Side-chain recognition in a minibinder against Holliday junction resolvase

The target is a Holliday junction resolvase from Eubacteriales.

Target sequence: MGAKSQRKGRSGELELARLLQGYGYDVQPGRAQSYGEVPDLSGLPGVHIECKRNERLNVPEAMAQAVRDAERFQDGAPTVFHRRNRSGWLVTQRLEDWMEISQNLTHKKGELNHERKDYSDHPRPL

Starting binder sequence: SKKERKRIANLISLVNLEIAIKFQIRKMKKKVKESGGKPSDRDVAILERLYREYKEVERKLAQ

Backbone model:
């Protein structure tokens, strides 16, 4: 691994952090004084971010690394965010995690619809 | 809008944290069943941290 590969990986992390901030998440790169004791990216609650900026990503190997790092850091479900040159960011996660999110989001949407009925008769909560 | 985008982000964060909490509880129950003992201090600390994160995001949604 050369200096170009290391710089591309770090540049990818900074790019992803800024992009996720645009979506409303307070995602930040890890602090240098932590010396690998914190994840490379944090601030996406319940999600462990594994960032890959490679042209030829081995997705199963990247997922395995994300699982190991999520167990190490205990910061959330292992999730690989990855892109190639001239392409958008892709997200890879385990099927079980995707299904849990989808089913929970459906349940949460139902709860919000019930609250919206009450909303019509009350001031907005603080 | 920025306000609506932030609200959606916080809602999704609650979902992800709920899932992480459920997995942590399931892991702790399995260990207790297999060992017959108490949950480890580390596992309790992880659960407490996840719950604090959940309450923090809840607070942001109430704003």
């Amino acid at each position: 691994m050369g200096a170009k590969s290391q710089r591309k990986g770090r540049s990818g992390e900074l790019e992803l952090a800024r992009l996720l901030q645009g979506y409303g998440y307070d995602v930040q790169p890890g602090r240098a004084q932590s010396y690998g004791e914190v994840p490379d990216l944090s601030g996406l609650p319940g999600v462990h971010i594994e960032c890959k900026r490679n042209e030829r990503l081995n997705v199963p190997e990247a997922m395995a690394q994300a699982v190991r790092d999520a167990e190490r850091f205990q910061d959330g479900a292992p999730t690989v965010f990855h892109r190639r040159n001239r392409s958008g960011w892709l997200v890879t996660q385990r099927l079980e995690d995707w299904m849990e999110i989808s089913q929970n989001l459906t349940h949460k949407k139902g709860e919000l619809n019930h609250e919206r009925k009450d909303y019509s008769d009350h001031p907005r909560p603080l | 809008s920025k306000k609506e985008r932030k609200r959606i982000a916080n809602l999704i964060s609650l979902v992800n944290l709920e899932i992480a909490i459920k997995f942590q509880i399931r892991k702790m129950k399995k260990k207790v069943k297999e060992s017959g003992g108490k949950p480890s201090d580390r596992d309790v600390a992880i659960l407490e941290r996840l719950y604090r994160e959940y309450k923090e995001v809840e607070r942001k949604l109430a704003q």

Every structure and binding outcome here is a computed prediction, plausible but unmeasured.

The first step makes the binder mutations Lys6→Leu and Glu18→Tyr in the template, the best design so far. Both lie on the first helix, where Lys6 hydrogen-bonds to the backbone of target Gly24, and Glu18 hydrogen-bonds to target Asn104 and forms a salt bridge with Lys108. After these mutations, the binder is predicted to hold the target more loosely than the template does. No reliable bound arrangement emerges. Lost polar bonds are a likely cause, and the template is unchanged.

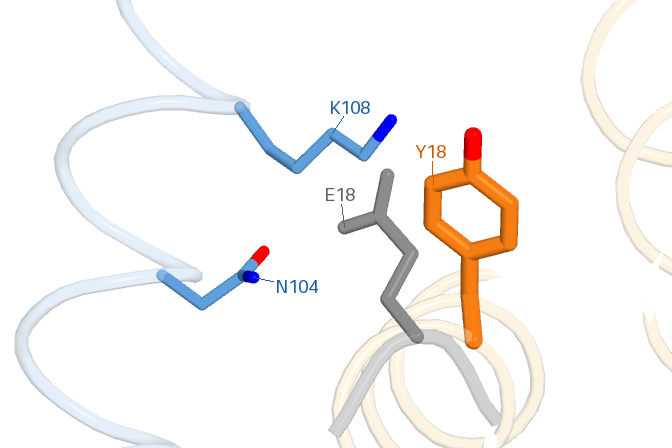
Glu18→Tyr is laid onto the template's pose beside target Asn104 and Lys108, with the old side chain gray, the new one orange and target residues blue. Dashes in these pictures mark polar contacts in a single prediction; the discussion ignores those that don't recur across predictions.

Ile12→Met and Gln24→His also alter the first helix. Ile12 grazes target Tyr25 and Leu105, and Gln24 grazes target Gln74. This variant's predicted affinity rises far above the template's. Met12 additionally brushes target Ile101, while His24 keeps the same light contact. Flexible methionine may fit this nonpolar patch better than branched isoleucine, although such faint contacts hardly explain so large a gain. Both mutations are carried forward, their contributions unresolved.

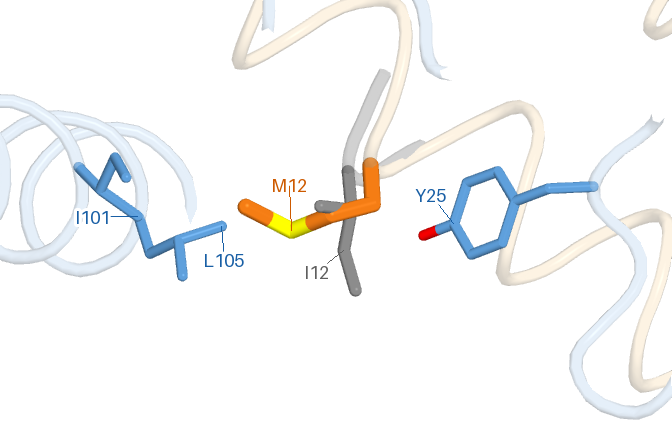
Ile12→Met is shown with target Tyr25, Ile101 and Leu105.

Ala9→Val changes a residue lying against target Gly24 and Tyr25, and Lys22→Tyr replaces a salt-bridge partner of target Glu100. If the pair goes ahead, the template is expected to remain much the better binder. The variant cannot be placed with confidence. Valine may crowd a close approach, and neutral tyrosine cannot replace the charge pair.

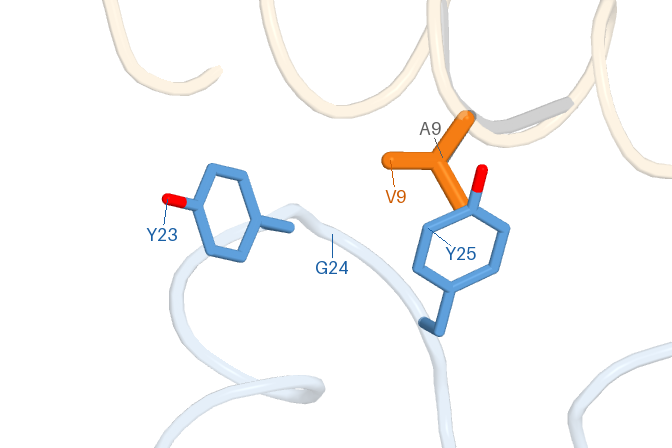
Ala9→Val is laid onto the template's pose beside target Tyr23, Gly24 and Tyr25.

The next step combines Met12→Ile with Arg42→Lys on the second helix. Met12 lightly touches target Tyr25, Ile101 and Leu105, and Arg42 skims target Glu71, Arg72 and Gln74. Introduce both, and the result is a predicted decline in binding. Ile12 no longer reaches target Ile101, Lys42 finds no steady partner, and binder Glu18 loses its hydrogen bond to target Asn104. Shorter reach at either site may be responsible, and neither mutation is kept.

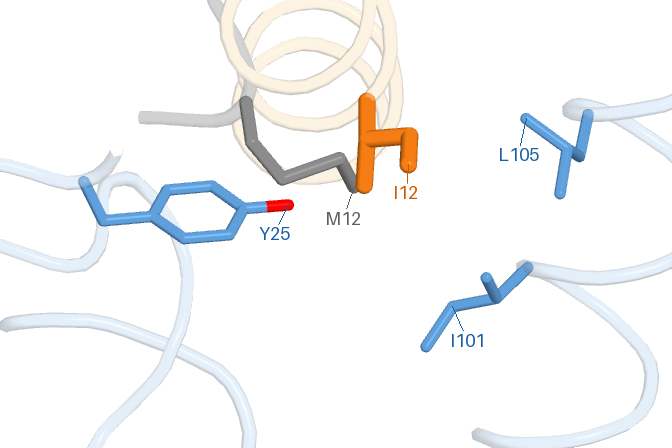
Met12→Ile is shown with target Tyr25, Ile101 and Leu105.

Met12→Ile, at the same nonpolar patch, is then paired with Asn16→Ile, where asparagine rests against target Gly46 and Val47. After these mutations, the modelled binder grips far more loosely than the template. Its position on the target becomes uncertain. A branched, nonpolar side chain may fit poorly at position 16, though this step cannot apportion the loss.

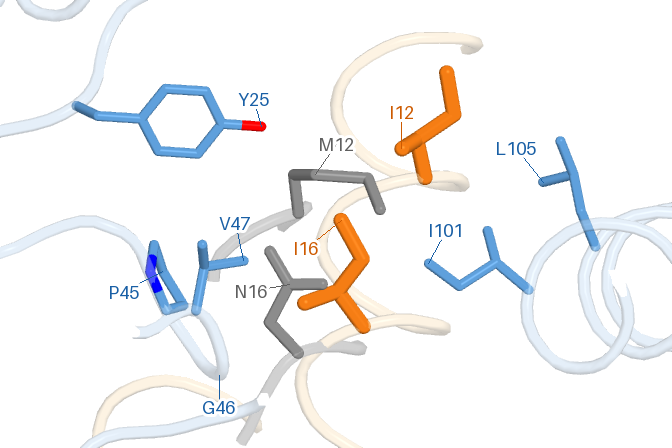
Asn16→Ile and Met12→Ile are shown with target Tyr25, Pro45, Gly46, Val47, Ile101 and Leu105.

Arg5→Ala and Val15→Gln come next. Arg5 hydrogen-bonds to the backbone of target Gly22 and leans on Tyr23, while Val15 nestles against target Asn104, Leu105 and Lys108. The variant's computed affinity sinks far below the template's, and no dependable complex is found. Alanine lacks arginine's reach, and glutamine puts a longer, polar group in a packed site, so either could contribute.

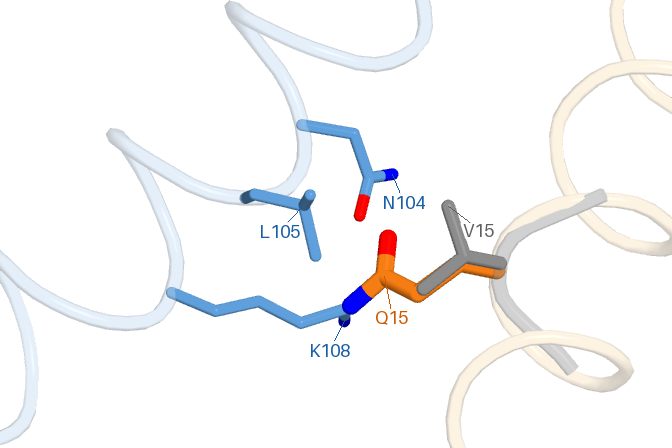
Val15→Gln is laid onto the template's pose beside target Asn104, Leu105 and Lys108.

Arg5→Asn replaces the same partner of target Gly22 and Tyr23, while Phe23→Lys removes a ring lying against target Glu100. If these mutations go ahead, the template is predicted to be outperformed. Asn5 keeps the backbone hydrogen bond, and Lys23 forms salt bridges with target Asp97 and Glu100, despite the like charge of target Arg94 nearby. Binder Ile19 gains contact with target Asn104, while binder Glu18 loses its hydrogen bond and Lys22 its salt bridge. A cation plausibly suits this acidic patch better than an aromatic ring, but neither mutation is tested alone. Both enter the template.

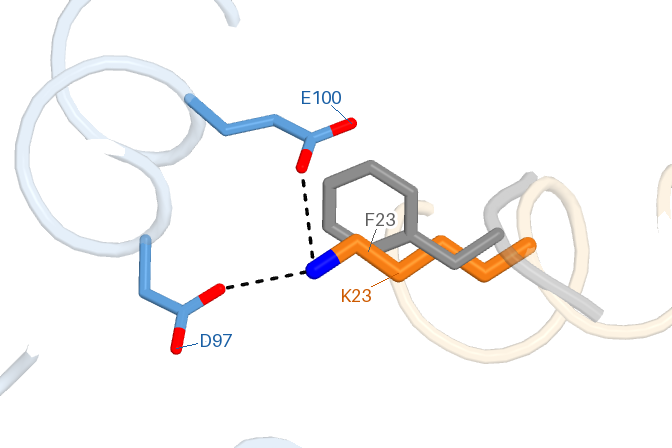
Phe23→Lys is shown with target Asp97 and Glu100.

Lys6→Ser shortens a residue that now only brushes target Gly24. Introduce it, and predicted binding declines. Ser6 has no lasting contact, although binder Leu11 settles against target Leu105 and Lys108. Lysine's length, charge or greater preference for a helix may matter more than its faint contact suggests, and it is retained.

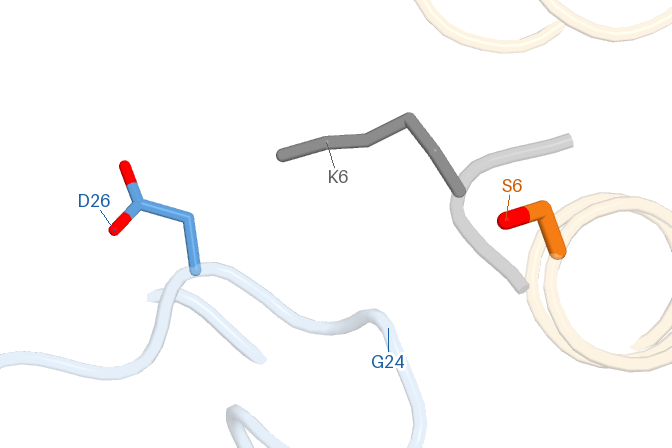
Lys6→Ser is shown with target Gly24 and Asp26.

Ala9→Met enlarges the residue facing target Gly24 and Tyr25, and Ile19→Asn changes one packed against target Glu100, Ile101 and Asn104. After this step, the binder is expected to hold on far more loosely than the template. Met9 lies against target Tyr23 and Tyr25. Asn19 hydrogen-bonds to target Asn104 but gives up packing with Ile101, and binder Val15 loses its packing with target Leu105. The new bond may be poor compensation for nonpolar contact, or methionine may be too bulky.

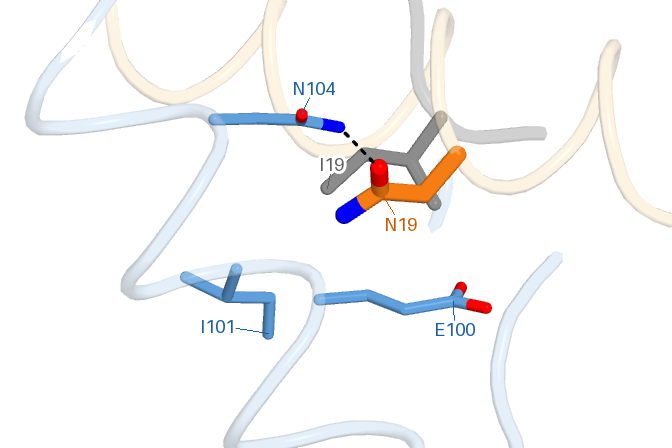
Ile19→Asn is shown with target Glu100, Ile101 and Asn104.

Met12→Ile now accompanies Glu53→Lys on the second helix. Met12 rests against target Leu105, and Glu53 just reaches target Pro45 and Gly46. The variant's predicted affinity falls far below the template's. Ile12 still meets target Leu105, while Lys53 has no stable partner. These contacts do not explain the size of the loss, to which the charge reversal may contribute.

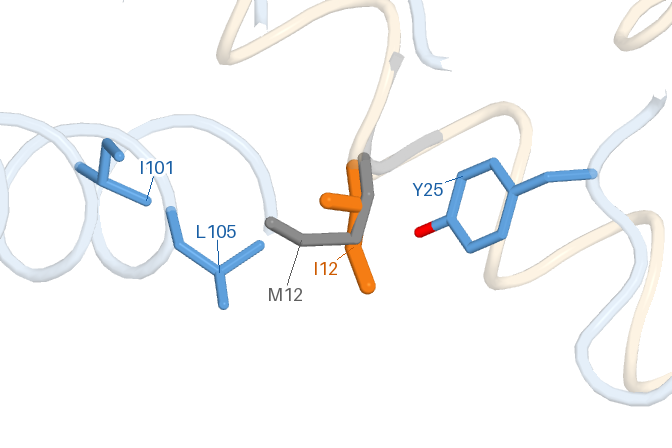
Met12→Ile is shown beside target Tyr25, Ile101 and Leu105.

Leu17→Asn and Ala20→Ser add polarity to the first helix. Leu17 covers target Pro45 and Gly46, and Ala20 grazes that same glycine. If both go ahead, the template is predicted to remain the better binder by a wide margin. The variant has no well-defined placement. Polar groups may pay to shed water against this target loop without finding partners in return.

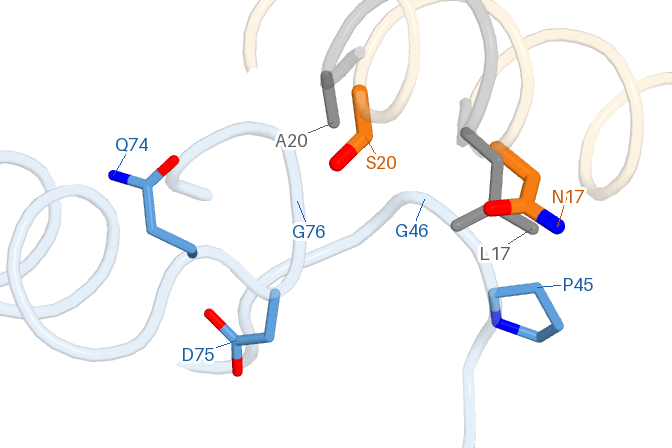
Leu17→Asn and Ala20→Ser are shown with target Pro45, Gly46, Gln74, Asp75 and Gly76.

Arg49→Leu replaces a second-helix residue that hydrogen-bonds to the backbone of target Gln74. Make this mutation, and the computed result is weaker binding. Leu49 makes no steady contact, and its side chain cannot donate a hydrogen bond. Binder His24 now bonds to target Gln74, and binder Leu11 meets target Leu105 and Lys108, apparently without making up the difference. Arginine stays.

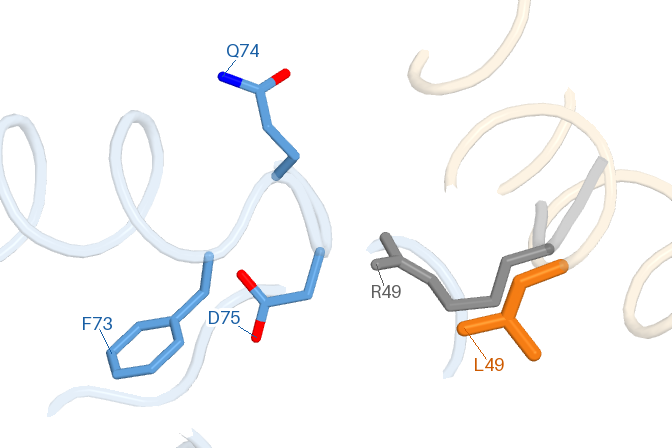
Arg49→Leu is shown with target Phe73, Gln74 and Asp75.

Asn16→Ser trims the residue that sits against target Gly46 and Val47. After this mutation, the binder's predicted hold is far looser than the template's. Ser16 keeps only the glycine contact. Binder Leu11 gains packing with target Leu105 and Lys108, and binder Lys23 is no longer close to target Arg94, yet neither change rescues the variant. Asparagine's particular size and shape probably matter, which also fits the earlier isoleucine result.

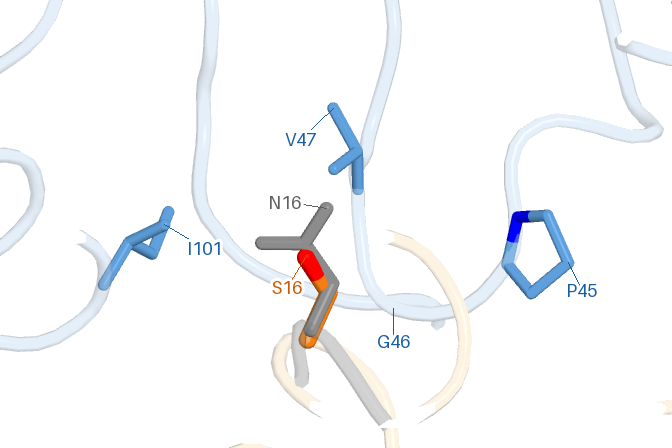
Asn16→Ser is shown with target Pro45, Gly46, Val47 and Ile101.

Met12→Arg places a charge where methionine meets target Leu105. The variant's modelled affinity drops below the template's. Arg12 only skims target Tyr25 and Leu105, while binder Leu11 gains contact with target Leu105, Lys108 and Lys109. Length and flexibility alone seem insufficient, as the patch probably also prefers a nonpolar side chain.

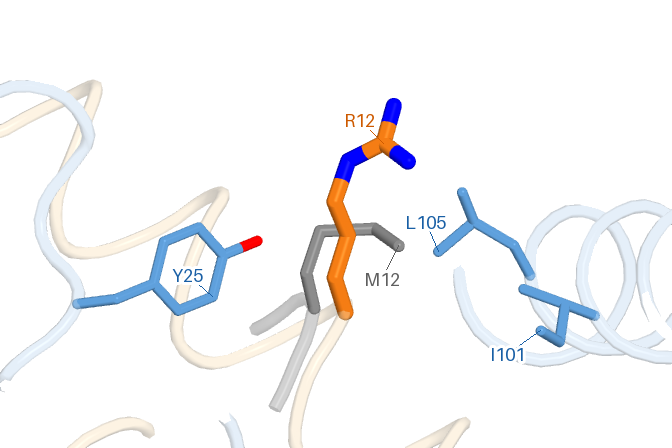
Met12→Arg is shown with target Tyr25, Ile101 and Leu105.

Ser13→Gln lengthens a small residue tucked against target Pro45. If it goes ahead, the template is expected to be by far the better binder. No trustworthy bound structure results, so the cause is uncertain, but there may be too little room for glutamine beside the loop.

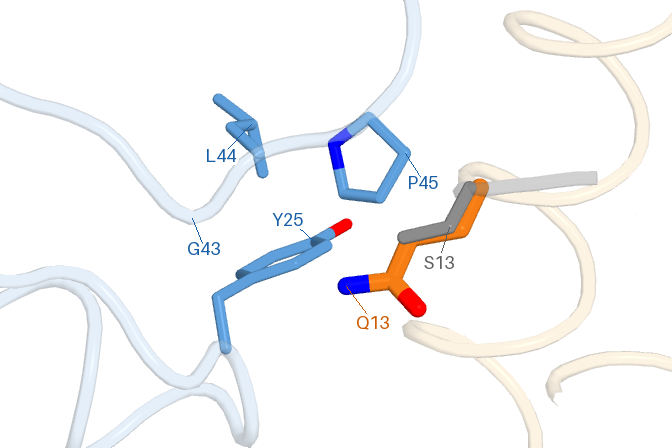
Ser13→Gln is shown with target Tyr25, Gly43, Leu44 and Pro45.

Ser13→Arg alters the same neighbor of target Pro45, while Lys23→Glu reverses the charge paired with target Asp97 and Glu100. Introduce both, and predicted binding declines steeply, with no convincing fit to the target. Arginine may crowd the loop, as glutamine seems to, and glutamate is likely to repel the acidic patch. Neither is adopted.

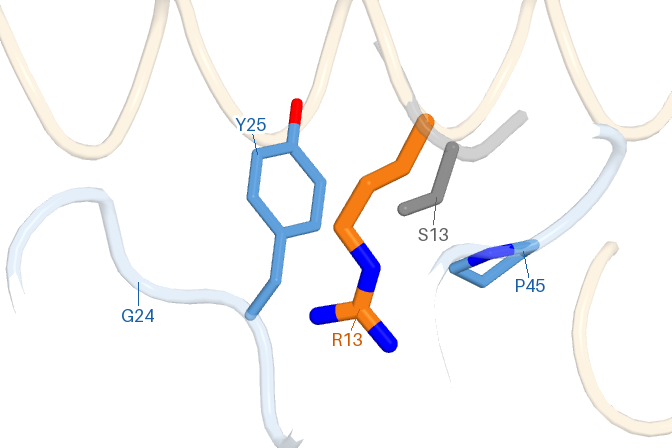
Ser13→Arg is shown with target Gly24, Tyr25 and Pro45.

Ile19→Val removes one carbon from a side chain lodged against target Glu100, Ile101 and Asn104. After this mutation, the binder is predicted to hold the target more tightly than the template does. Val19 keeps those contacts, and target Asn104 gains hydrogen bonds with binder Glu18 and the backbone of binder Val15. A smaller residue that is still nonpolar may let the two proteins settle closer. Val19 joins the template.

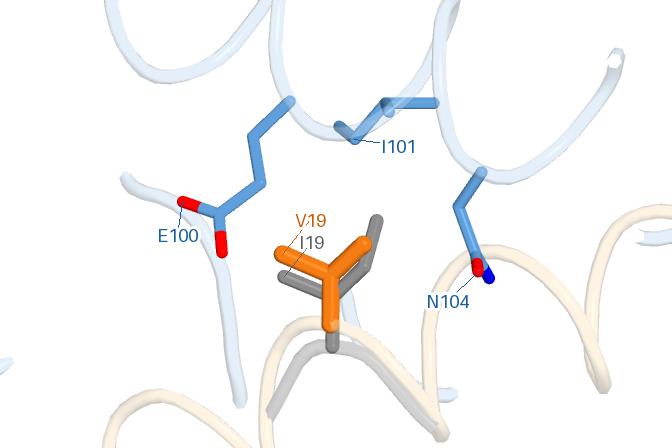
Ile19→Val is shown with target Glu100, Ile101 and Asn104.

Leu11→Tyr and Tyr54→Glu change one residue on each helix. Leu11 lightly touches target Leu112, and Tyr54 grazes target Lys108. The variant's predicted affinity sinks far below the template's, and its binding geometry is unresolved. Such marginal contacts do not explain the loss, although crowding at position 11 or disturbed packing between the binder's helices might.

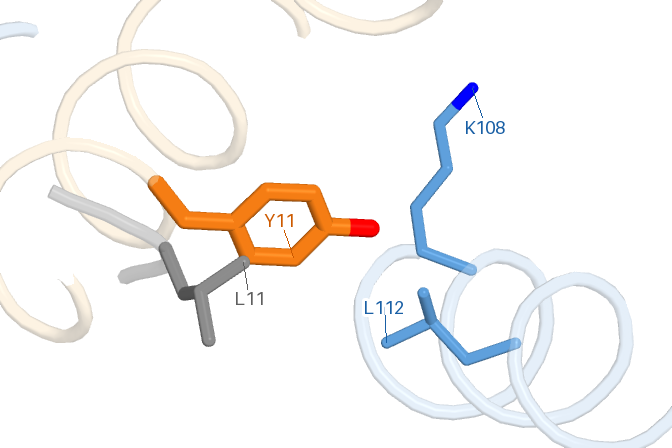
Leu11→Tyr is laid onto the template's pose beside target Lys108 and Leu112.

The best design overall carries Arg5→Asn, Ile12→Met, Ile19→Val, Phe23→Lys and Gln24→His. It is predicted to bind far better than the starting design, with a confidently modelled interface.

Final binder sequence: SKKENKRIANLMSLVNLEVAIKKHIRKMKKKVKESGGKPSDRDVAILERLYREYKEVERKLAQ

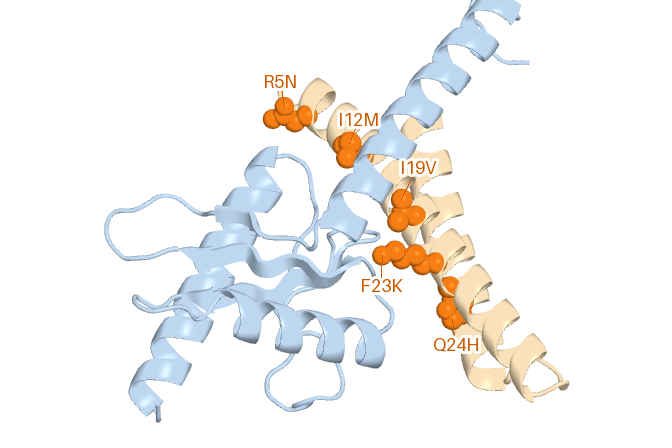
The final complex is shown with the target pale blue, the binder pale orange and the side chains that differ from the start as orange spheres.

The predictions favor a binder whose first helix carries most of the interface through closely fitted side chains. Against the target loops containing Gly24, Tyr25, Pro45 and Gly46, they favor small residues at binder positions 9 and 13, asparagine at 16 and nonpolar leucine at 17. Along the target helix bearing Ile101, Asn104 and Leu105, they favor flexible methionine at binder position 12 and compact valines at 15 and 19.

Polar contacts surround this center. Binder Glu18 pairs with target Asn104 and Lys108, binder Lys23 and Arg26 serve the acidic patch around target Glu100, and binder Lys27 reaches target Glu71 and Gln74. From the second helix, Arg42 and Arg49 hydrogen-bond to the target backbone at Arg72 and Gln74, and binder Ile46 lies against that glutamine.

Single mutations argue against enlarging binder Ser13, shortening Lys6 or Asn16, putting a positive charge at position 12, or removing the hydrogen-bond donor at 49. Paired mutations, less conclusively, warn against bulk at 9, polar residues at 15, 17 and 19, and an acid at 23. Overall, the predictions favor a snug, largely nonpolar center with complementary charges around it.